# Side-chain recognition between a nanobody and an SCP2 domain

The target was an SCP2 sterol-binding domain-containing protein from an Anaerolineae bacterium.

Target sequence: MAVFATSDDFYAVMQVIFDRLIADPGATKDFQSRKMIVRIKGTDPDVEIWLNGKTNPIQASIGPQPGRADLDLLLAVDLLHRILTDQESLRAAFMDGRLKVSGNVFRAMQLADLFRKIEAIYPDVMREQGYAV

Starting nanobody, numbered sequentially along the chain: EVQLVESGGGLVQPGGSLRLSCAASGFTISDAVMAWFRQAPGKEREFVAESINPRNIDYGASVVGRFTMSRDDSKNTVYLQMNSLRAEDTAVYYCAALRWRGNYPSTVYWGQGTLVTVSS

Modelled complex:
Amino acid sequence: MAVFATSDDFYAVMQVIFDRLIADPGATKDFQSRKMIVRIKGTDPDVEIWLNGKTNPIQASIGPQPGRADLDLLLAVDLLHRILTDQESLRAAFMDGRLKVSGNVFRAMQLADLFRKIEAIYPDVMREQGYAV
Amino acid sequence: EVQLVESGGGLVQPGGSLRLSCAASGFTISDAVMAWFRQAPGKEREFVAESINPRNIDYGASVVGRFTMSRDDSKNTVYLQMNSLRAEDTAVYYCAALRWRGNYPSTVYWGQGTLVTVSS
């Protein structure tokens, strides 16, 4: 059974996460310094998030957006959940192709700090939203 | 100590071929994403090819169909076979390695580069 029954369920959680990260002056500084636009596409449910690191503060947007991203990430939403709850290796998912990166993989490395910060608060936000994690 | 040492660069005529090698030490390339980049004078460093493993290799649009990357994990070495060379392929070619630190990627390691000149 999918962790999120609908895209709106997923978006509600992610909106809380990004609101907290953006409200914390130090949490997004590294990502902002990279000046990248990142698109994250998820499946099951179909979701799309855009992270704009070229603005101050950074912007997180839900759903399709005009323009082009510098990096595209594609993965199943349940895989993202397992990674963010330490049930699955980010390295393994990348190496075996379950996490797909379009563009320069070496530039994608520069997202690691932001991803760690999301991972640090994700289980707490999930519990606050009524999920068992 | 991590080191990447490129070799095989040189002067070659248009339409010619050249094979670059990158010998890695201080880590095992089977645990890394390996890549080739190039930098022409006055230009930004350009992605050429990357290998997640021996069978998952992607190429930059400007070189696809002409260049072939390979890796020999038993020799801790990656290669770039460059065919049908053109003047615009003139650049310093860099080997690069992305290693993992636990579950997350770490700092990219770069070689010193090898010069390829394509000229009549």

All structures and binding outcomes described here were computational predictions, and none was confirmed by measurement.

## Variant 1: Asn103Asp/Ser106Ile

In silico, Asn103Asp/Ser106Ile left affinity about the same, so the starting nanobody remained the template, the best design so far. Binder Asn103, in CDR3, hydrogen-bonded to target Ser89 and to the backbone of Leu90 and Arg91, while resting against Ser89 and Leu90. Aspartate, of nearly the same shape, reproduced all of this. Neither serine nor isoleucine at binder position 106 made lasting contact, although binder Val108 newly reached target Met109.

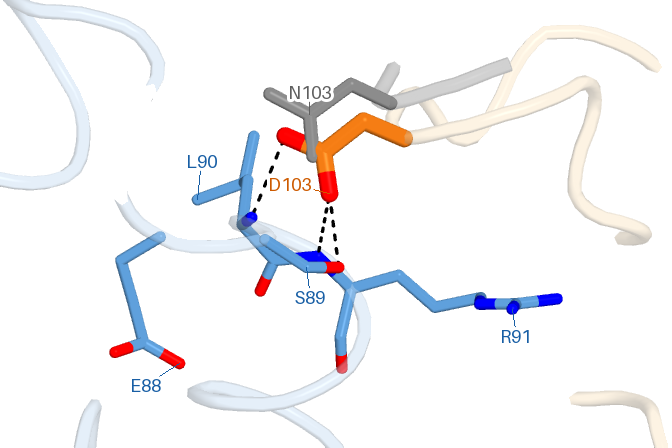
Asn103Asp beside target Ser89, Leu90 and Arg91, with the old side chain in gray, the new one in orange and target residues in blue. The close-ups each come from a single predicted structure, whose polar contacts are dashed; only those that persist from model to model count as bonds in the text.

## Variant 2: Ala35Val/Glu50Val/Leu98Met

With Ala35Val/Glu50Val/Leu98Met, predicted binding came out about equal to that of the template, which was kept. In CDR2, Val50 lay against target Val105 as the glutamate had. Target Phe106 lost its contacts with binder positions 35 in CDR1 and 96 and 98 in CDR3, though Met98 still met target Met109. Removing a charge from beside a nonpolar residue may have offset these losses, but the changes were not separated.

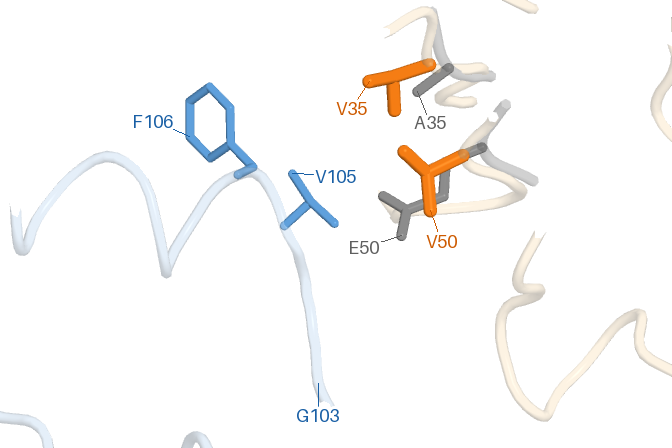
Glu50Val and Ala35Val with target Gly103, Val105 and Phe106.

## Variant 3: Ser106Val

As for Ser106Val, modelled binding was essentially unaffected, and the template stood. Like serine and isoleucine, valine at this CDR3 position found no steady partner on the target. Added hydrophobic surface generally pays only when the interface buries it.

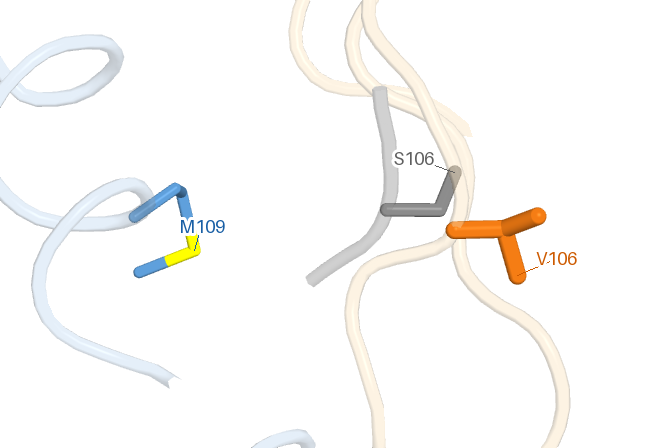
Ser106Val with target Met109.

## Variant 4: Asn53Tyr/Leu98Val/Pro105Tyr

In silico, Asn53Tyr/Leu98Val/Pro105Tyr lowered affinity, and the variant was set aside. In the template, CDR2 Asn53 only grazed target Met95. In CDR3, Leu98 lay against target Phe106 and Met109, and Pro105 against Met109 and Ala112. The variant could not be placed reliably on the target, so its contacts were unknown. Shortening the leucine or replacing the compact proline with a large ring could have spoiled the fit, but no single change could be blamed.

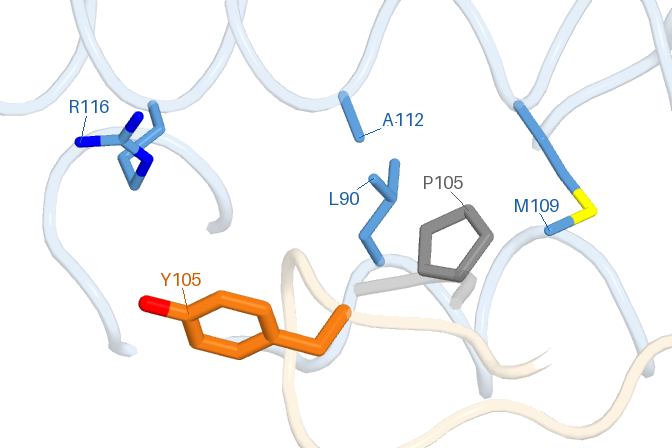
Pro105Tyr with target Leu90, Met109, Ala112 and Arg116.

## Variant 5: Asn103Met

With Asn103Met, predicted binding was weaker than for the template, which was retained. No dependable bound arrangement emerged. The binder's asparagine had hydrogen-bonded where the target's Ser89 loop enters a helix at Leu90 and Arg91. Backbone NH groups at the start of a helix lack partners within it and favor a short oxygen-bearing side chain. Methionine probably could not fill that role.

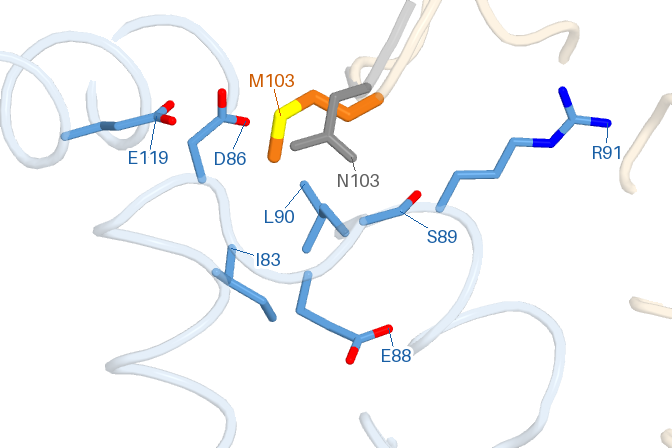
Asn103Met among target residues including Ser89, Leu90, Arg91 and Glu119.

## Variant 6: Ile52Asp/Asn103Leu

For Ile52Asp/Asn103Leu, computed binding suffered, and neither change was adopted. Binder Ile52, in CDR2, had rested on the target's helical Phe94 and Met95, a nonpolar surface that offers a carboxylate little compensation for shedding water. Leucine at binder position 103 removed the hydrogen-bonding amide. Either could have contributed, and the model of the complex was too uncertain to say more.

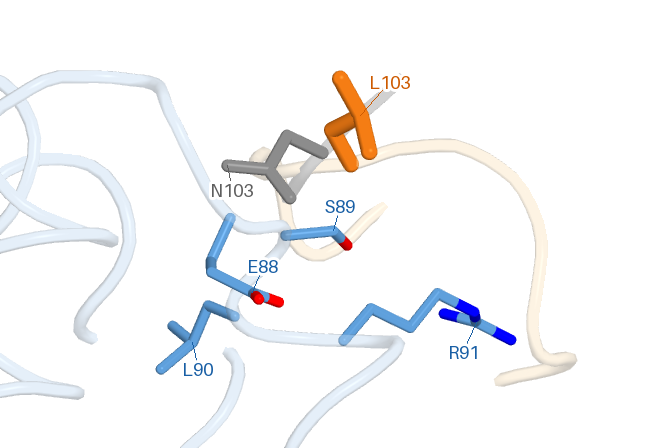
Asn103Leu with target Glu88, Ser89, Leu90 and Arg91.

## Variant 7: Asn103Leu

In silico, Asn103Leu alone reduced affinity, leaving the template in place. The binding geometry was again unresolved. Leucine resembles asparagine in size and branching, but its side chain cannot hydrogen-bond to target Ser89 or the adjacent backbone. Since aspartate had been tolerated and methionine had not, the position appeared to need polarity as well as shape.

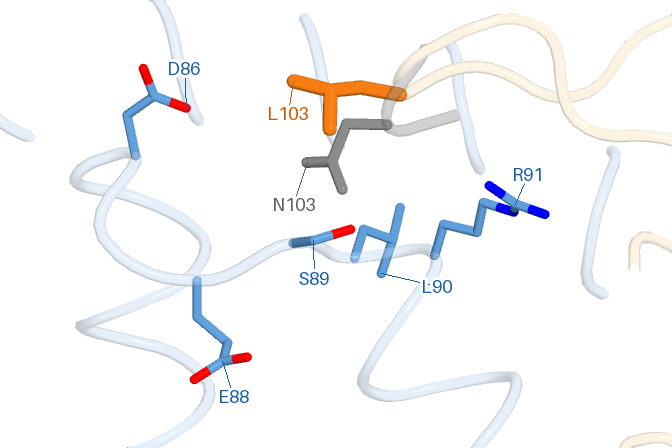
Asn103Leu with target Asp86, Glu88, Ser89, Leu90 and Arg91.

## Variant 8: Glu50Asp

With Glu50Asp, predicted binding roughly matched that of the template, and the change was not kept. The binder's glutamate had lain against target Val105, whereas the shorter aspartate only brushed it. That contact was apparently worth little when made by an acidic side chain.

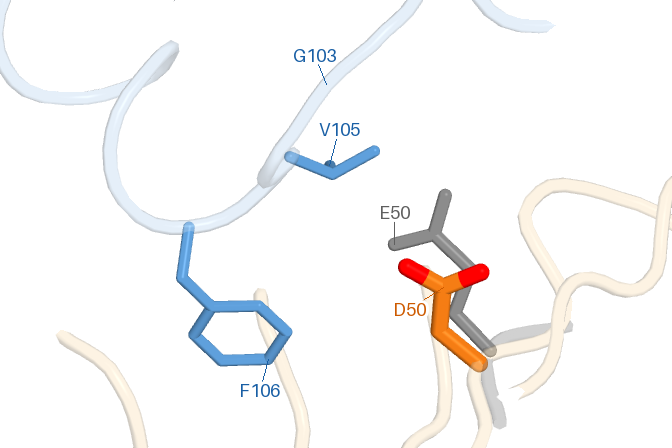
Glu50Asp with target Gly103, Val105 and Phe106.

## Variant 9: Ser30Leu/Ala35Met/Tyr104Val

In the case of Ser30Leu/Ala35Met/Tyr104Val, modelled binding declined, so the template was unchanged. In CDR1, Ser30 had scarcely reached target Met95, while Ala35 sat against Phe106. CDR3 Tyr104 had covered target Leu90, Ala112, Phe115 and Arg116 and hydrogen-bonded to Glu119. Valine could hardly span that surface, and methionine may have crowded target Phe106. With three changes and no trustworthy structure, both explanations remained conjecture.

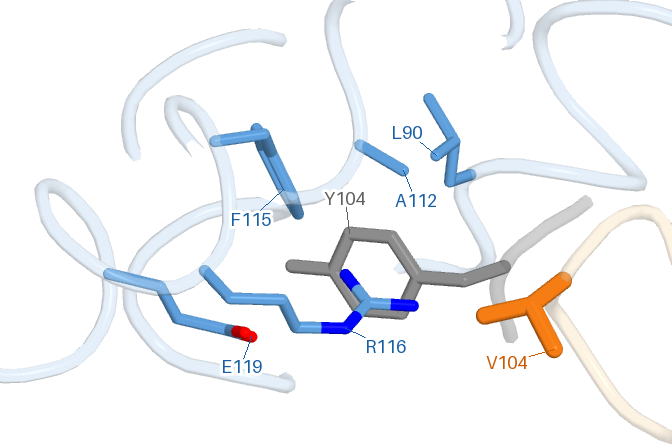
Tyr104Val with target Leu90, Ala112, Phe115, Arg116 and Glu119.

## Variant 10: Glu50Asn

In silico, Glu50Asn raised affinity, and this variant became the template. Binder Asn50 kept the contact with target Val105 and added a hydrogen bond to its backbone. Elsewhere, framework Phe47 gained contact with target Gly103, and CDR3 Val108 with Met109. Valine and aspartate at binder position 50 had brought no predicted gain, which suggested that the advantage lay in a neutral amide able to pair with the backbone without burying a charge.

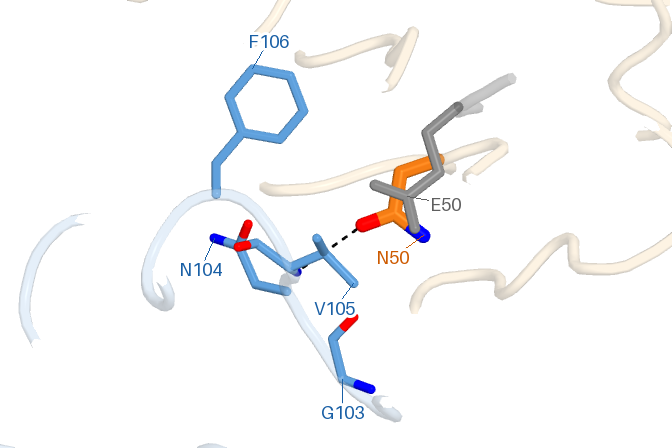
Glu50Asn with target Gly103, Asn104, Val105 and Phe106.

## Variant 11: Leu98Ala/Trp100Gln/Tyr104Pro

With Leu98Ala/Trp100Gln/Tyr104Pro, predicted binding was far weaker than for the Asn50 template, which was kept. All three changes fell in CDR3. Leu98 had contacted target Phe106 and Met109, and Trp100 had covered Arg91, Phe94 and Met95. Tyr104 had met target Leu90, Phe115 and Arg116 and bonded to Glu119. No credible complex was obtained. Much of the loop's nonpolar surface had been removed at once, and proline may also have distorted its backbone.

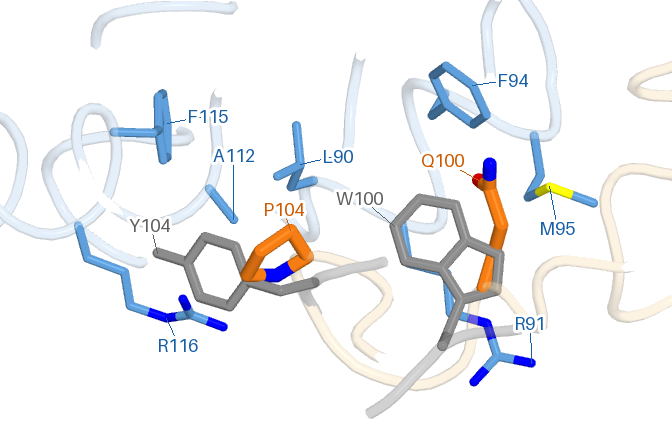
Tyr104Pro and Trp100Gln, laid onto the template's pose, with target residues including Leu90, Arg91, Phe94, Met95 and Phe115.

## Variant 12: Ile52Lys/Val108Leu

As for Ile52Lys/Val108Leu, computed binding worsened, and both changes were dropped. Binder Ile52 had touched target Phe94, Met95 and Val105. Lysine retained only Phe94, adding a hydrogen bond to its backbone, while the bond from binder Asn50 to the Val105 backbone disappeared. Binder Leu108 met target Phe106 and Met109 just as valine had. The contacts thus pointed toward the lysine, whose new bond may not have repaid the losses, although it was not tested alone.

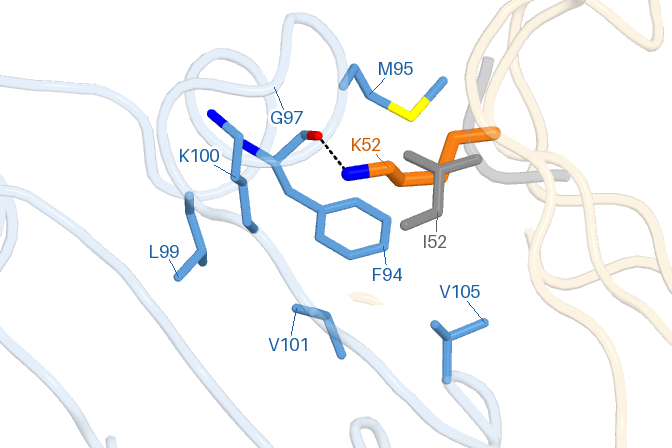
Ile52Lys among target residues including Phe94, Met95, Gly97 and Val105.

## Variant 13: Asn50Arg

In silico, Asn50Arg lowered affinity sharply, and the template kept its asparagine. That residue had fitted against target Val105 and bonded to its backbone, whereas the arginine variant had no well-defined position on the target. Glutamate, aspartate and valine had all been accommodated at this binder position, so arginine's greater bulk, its positive charge or both were the likely obstacle.

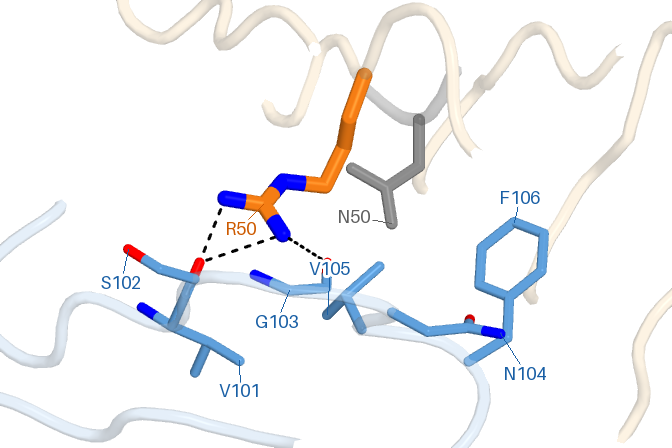
Asn50Arg with the target segment from Val101 to Phe106.

## Variant 14: Asp58Tyr/Trp100Phe/Tyr104Phe

With Asp58Tyr/Trp100Phe/Tyr104Phe, predicted binding came out stronger, and all three changes joined Asn50 in the new template. CDR2 Asp58 had only skimmed target Val101, Ser102 and Gly103, whereas tyrosine settled against the latter two. Binder Phe100 preserved the tryptophan's contacts with target Arg91, Phe94 and Met95. Binder Phe104 gave up target Arg116 and the hydrogen bond to Glu119, kept Leu90 and Phe115, and added Leu111 and Ala112.

Nearby, binder Leu98 gained target Val105, while binder Phe47, Ile52 and Pro105 lost target Gly103, Met95 and Met109, respectively. Better seating of aromatic rings plausibly outweighed the losses, but the credit could not be divided among the changes.

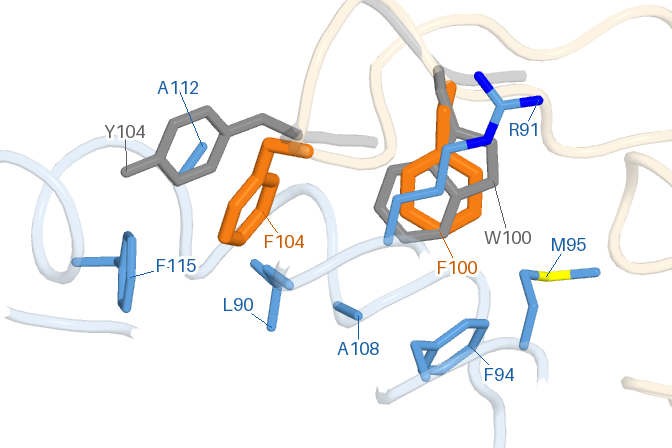
Tyr104Phe and Trp100Phe with target residues including Leu90, Arg91, Phe94, Met95, Ala112 and Phe115.

## Variant 15: Asn53Tyr/Asn103Asp

For Asn53Tyr/Asn103Asp, modelled binding improved, and both changes were carried forward. Binder Tyr53 rested on target Gly97, in a loop, where asparagine had merely grazed Met95. Binder Asp103 kept the hydrogen bonds to target Ser89 and the backbone of Leu90 and Arg91. Binder Asn50 also gained a bond to the target's Gly103 backbone, and Ile52 recovered Met95.

Glycine leaves backbone open to a flat ring, and a carboxylate suits the start of a helix, so either change could have helped. Neither was isolated, and each had appeared earlier in a combination that brought no predicted gain.

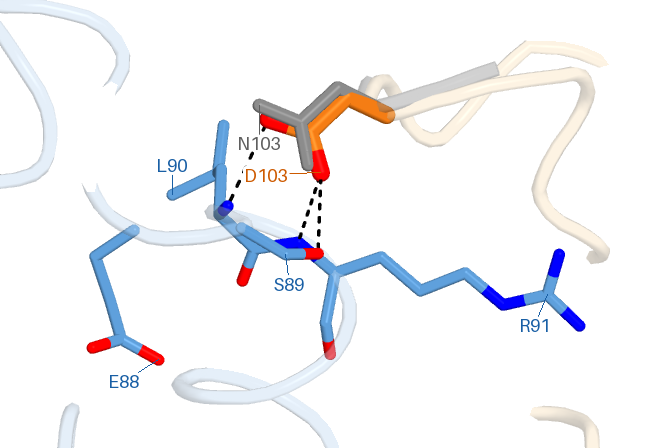
Asn103Asp with target Glu88, Ser89, Leu90 and Arg91.

## The resulting nanobody

The best design overall was variant 15, which carried Glu50Asn/Asn53Tyr/Asp58Tyr/Trp100Phe/Asn103Asp/Tyr104Phe. It was predicted to bind far better than the starting nanobody, and its interface was modelled with confidence.

Final sequence: EVQLVESGGGLVQPGGSLRLSCAASGFTISDAVMAWFRQAPGKEREFVANSIYPRNIYYGASVVGRFTMSRDDSKNTVYLQMNSLRAEDTAVYYCAALRFRGDFPSTVYWGQGTLVTVSS

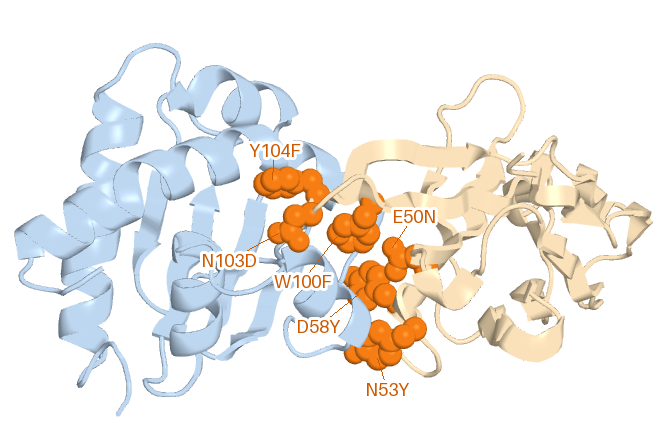
The whole final complex, with the target in pale blue, the binder in pale orange and the side chains that differ from the start as orange spheres.

## What the target asked of a binder

The predictions favored nonpolar cover for the target's helices. Binder Phe100 lay over target Arg91, Phe94 and Met95, and binder Phe104 over Leu90, Ala112 and Phe115. Binder Ile52 bridged target Phe94, Met95 and Val105, while binder Val33, Ala35, Phe37, Ala96, Leu98 and Val108 surrounded target Phe106. Tyrosines at binder positions 53 and 58 extended the interface to target Gly97 and to Ser102 and Gly103, though their support came only from combined changes.

The clearest preferences were for short polar side chains facing target backbone. Binder position 50 favored asparagine, paired with target Gly103 and Val105. Binder position 103 favored asparagine or aspartate, paired with target Ser89 and the start of the following helix.

On the binder, the predictions argued against arginine at 50 and against leucine or methionine at 103. Less directly, they disfavored a charge at 52 and combinations that shrank Leu98 or removed the aromatic rings at 100 and 104. Hydrophobic side chains at binder position 106, which made no steady contact with the target, offered no predicted benefit.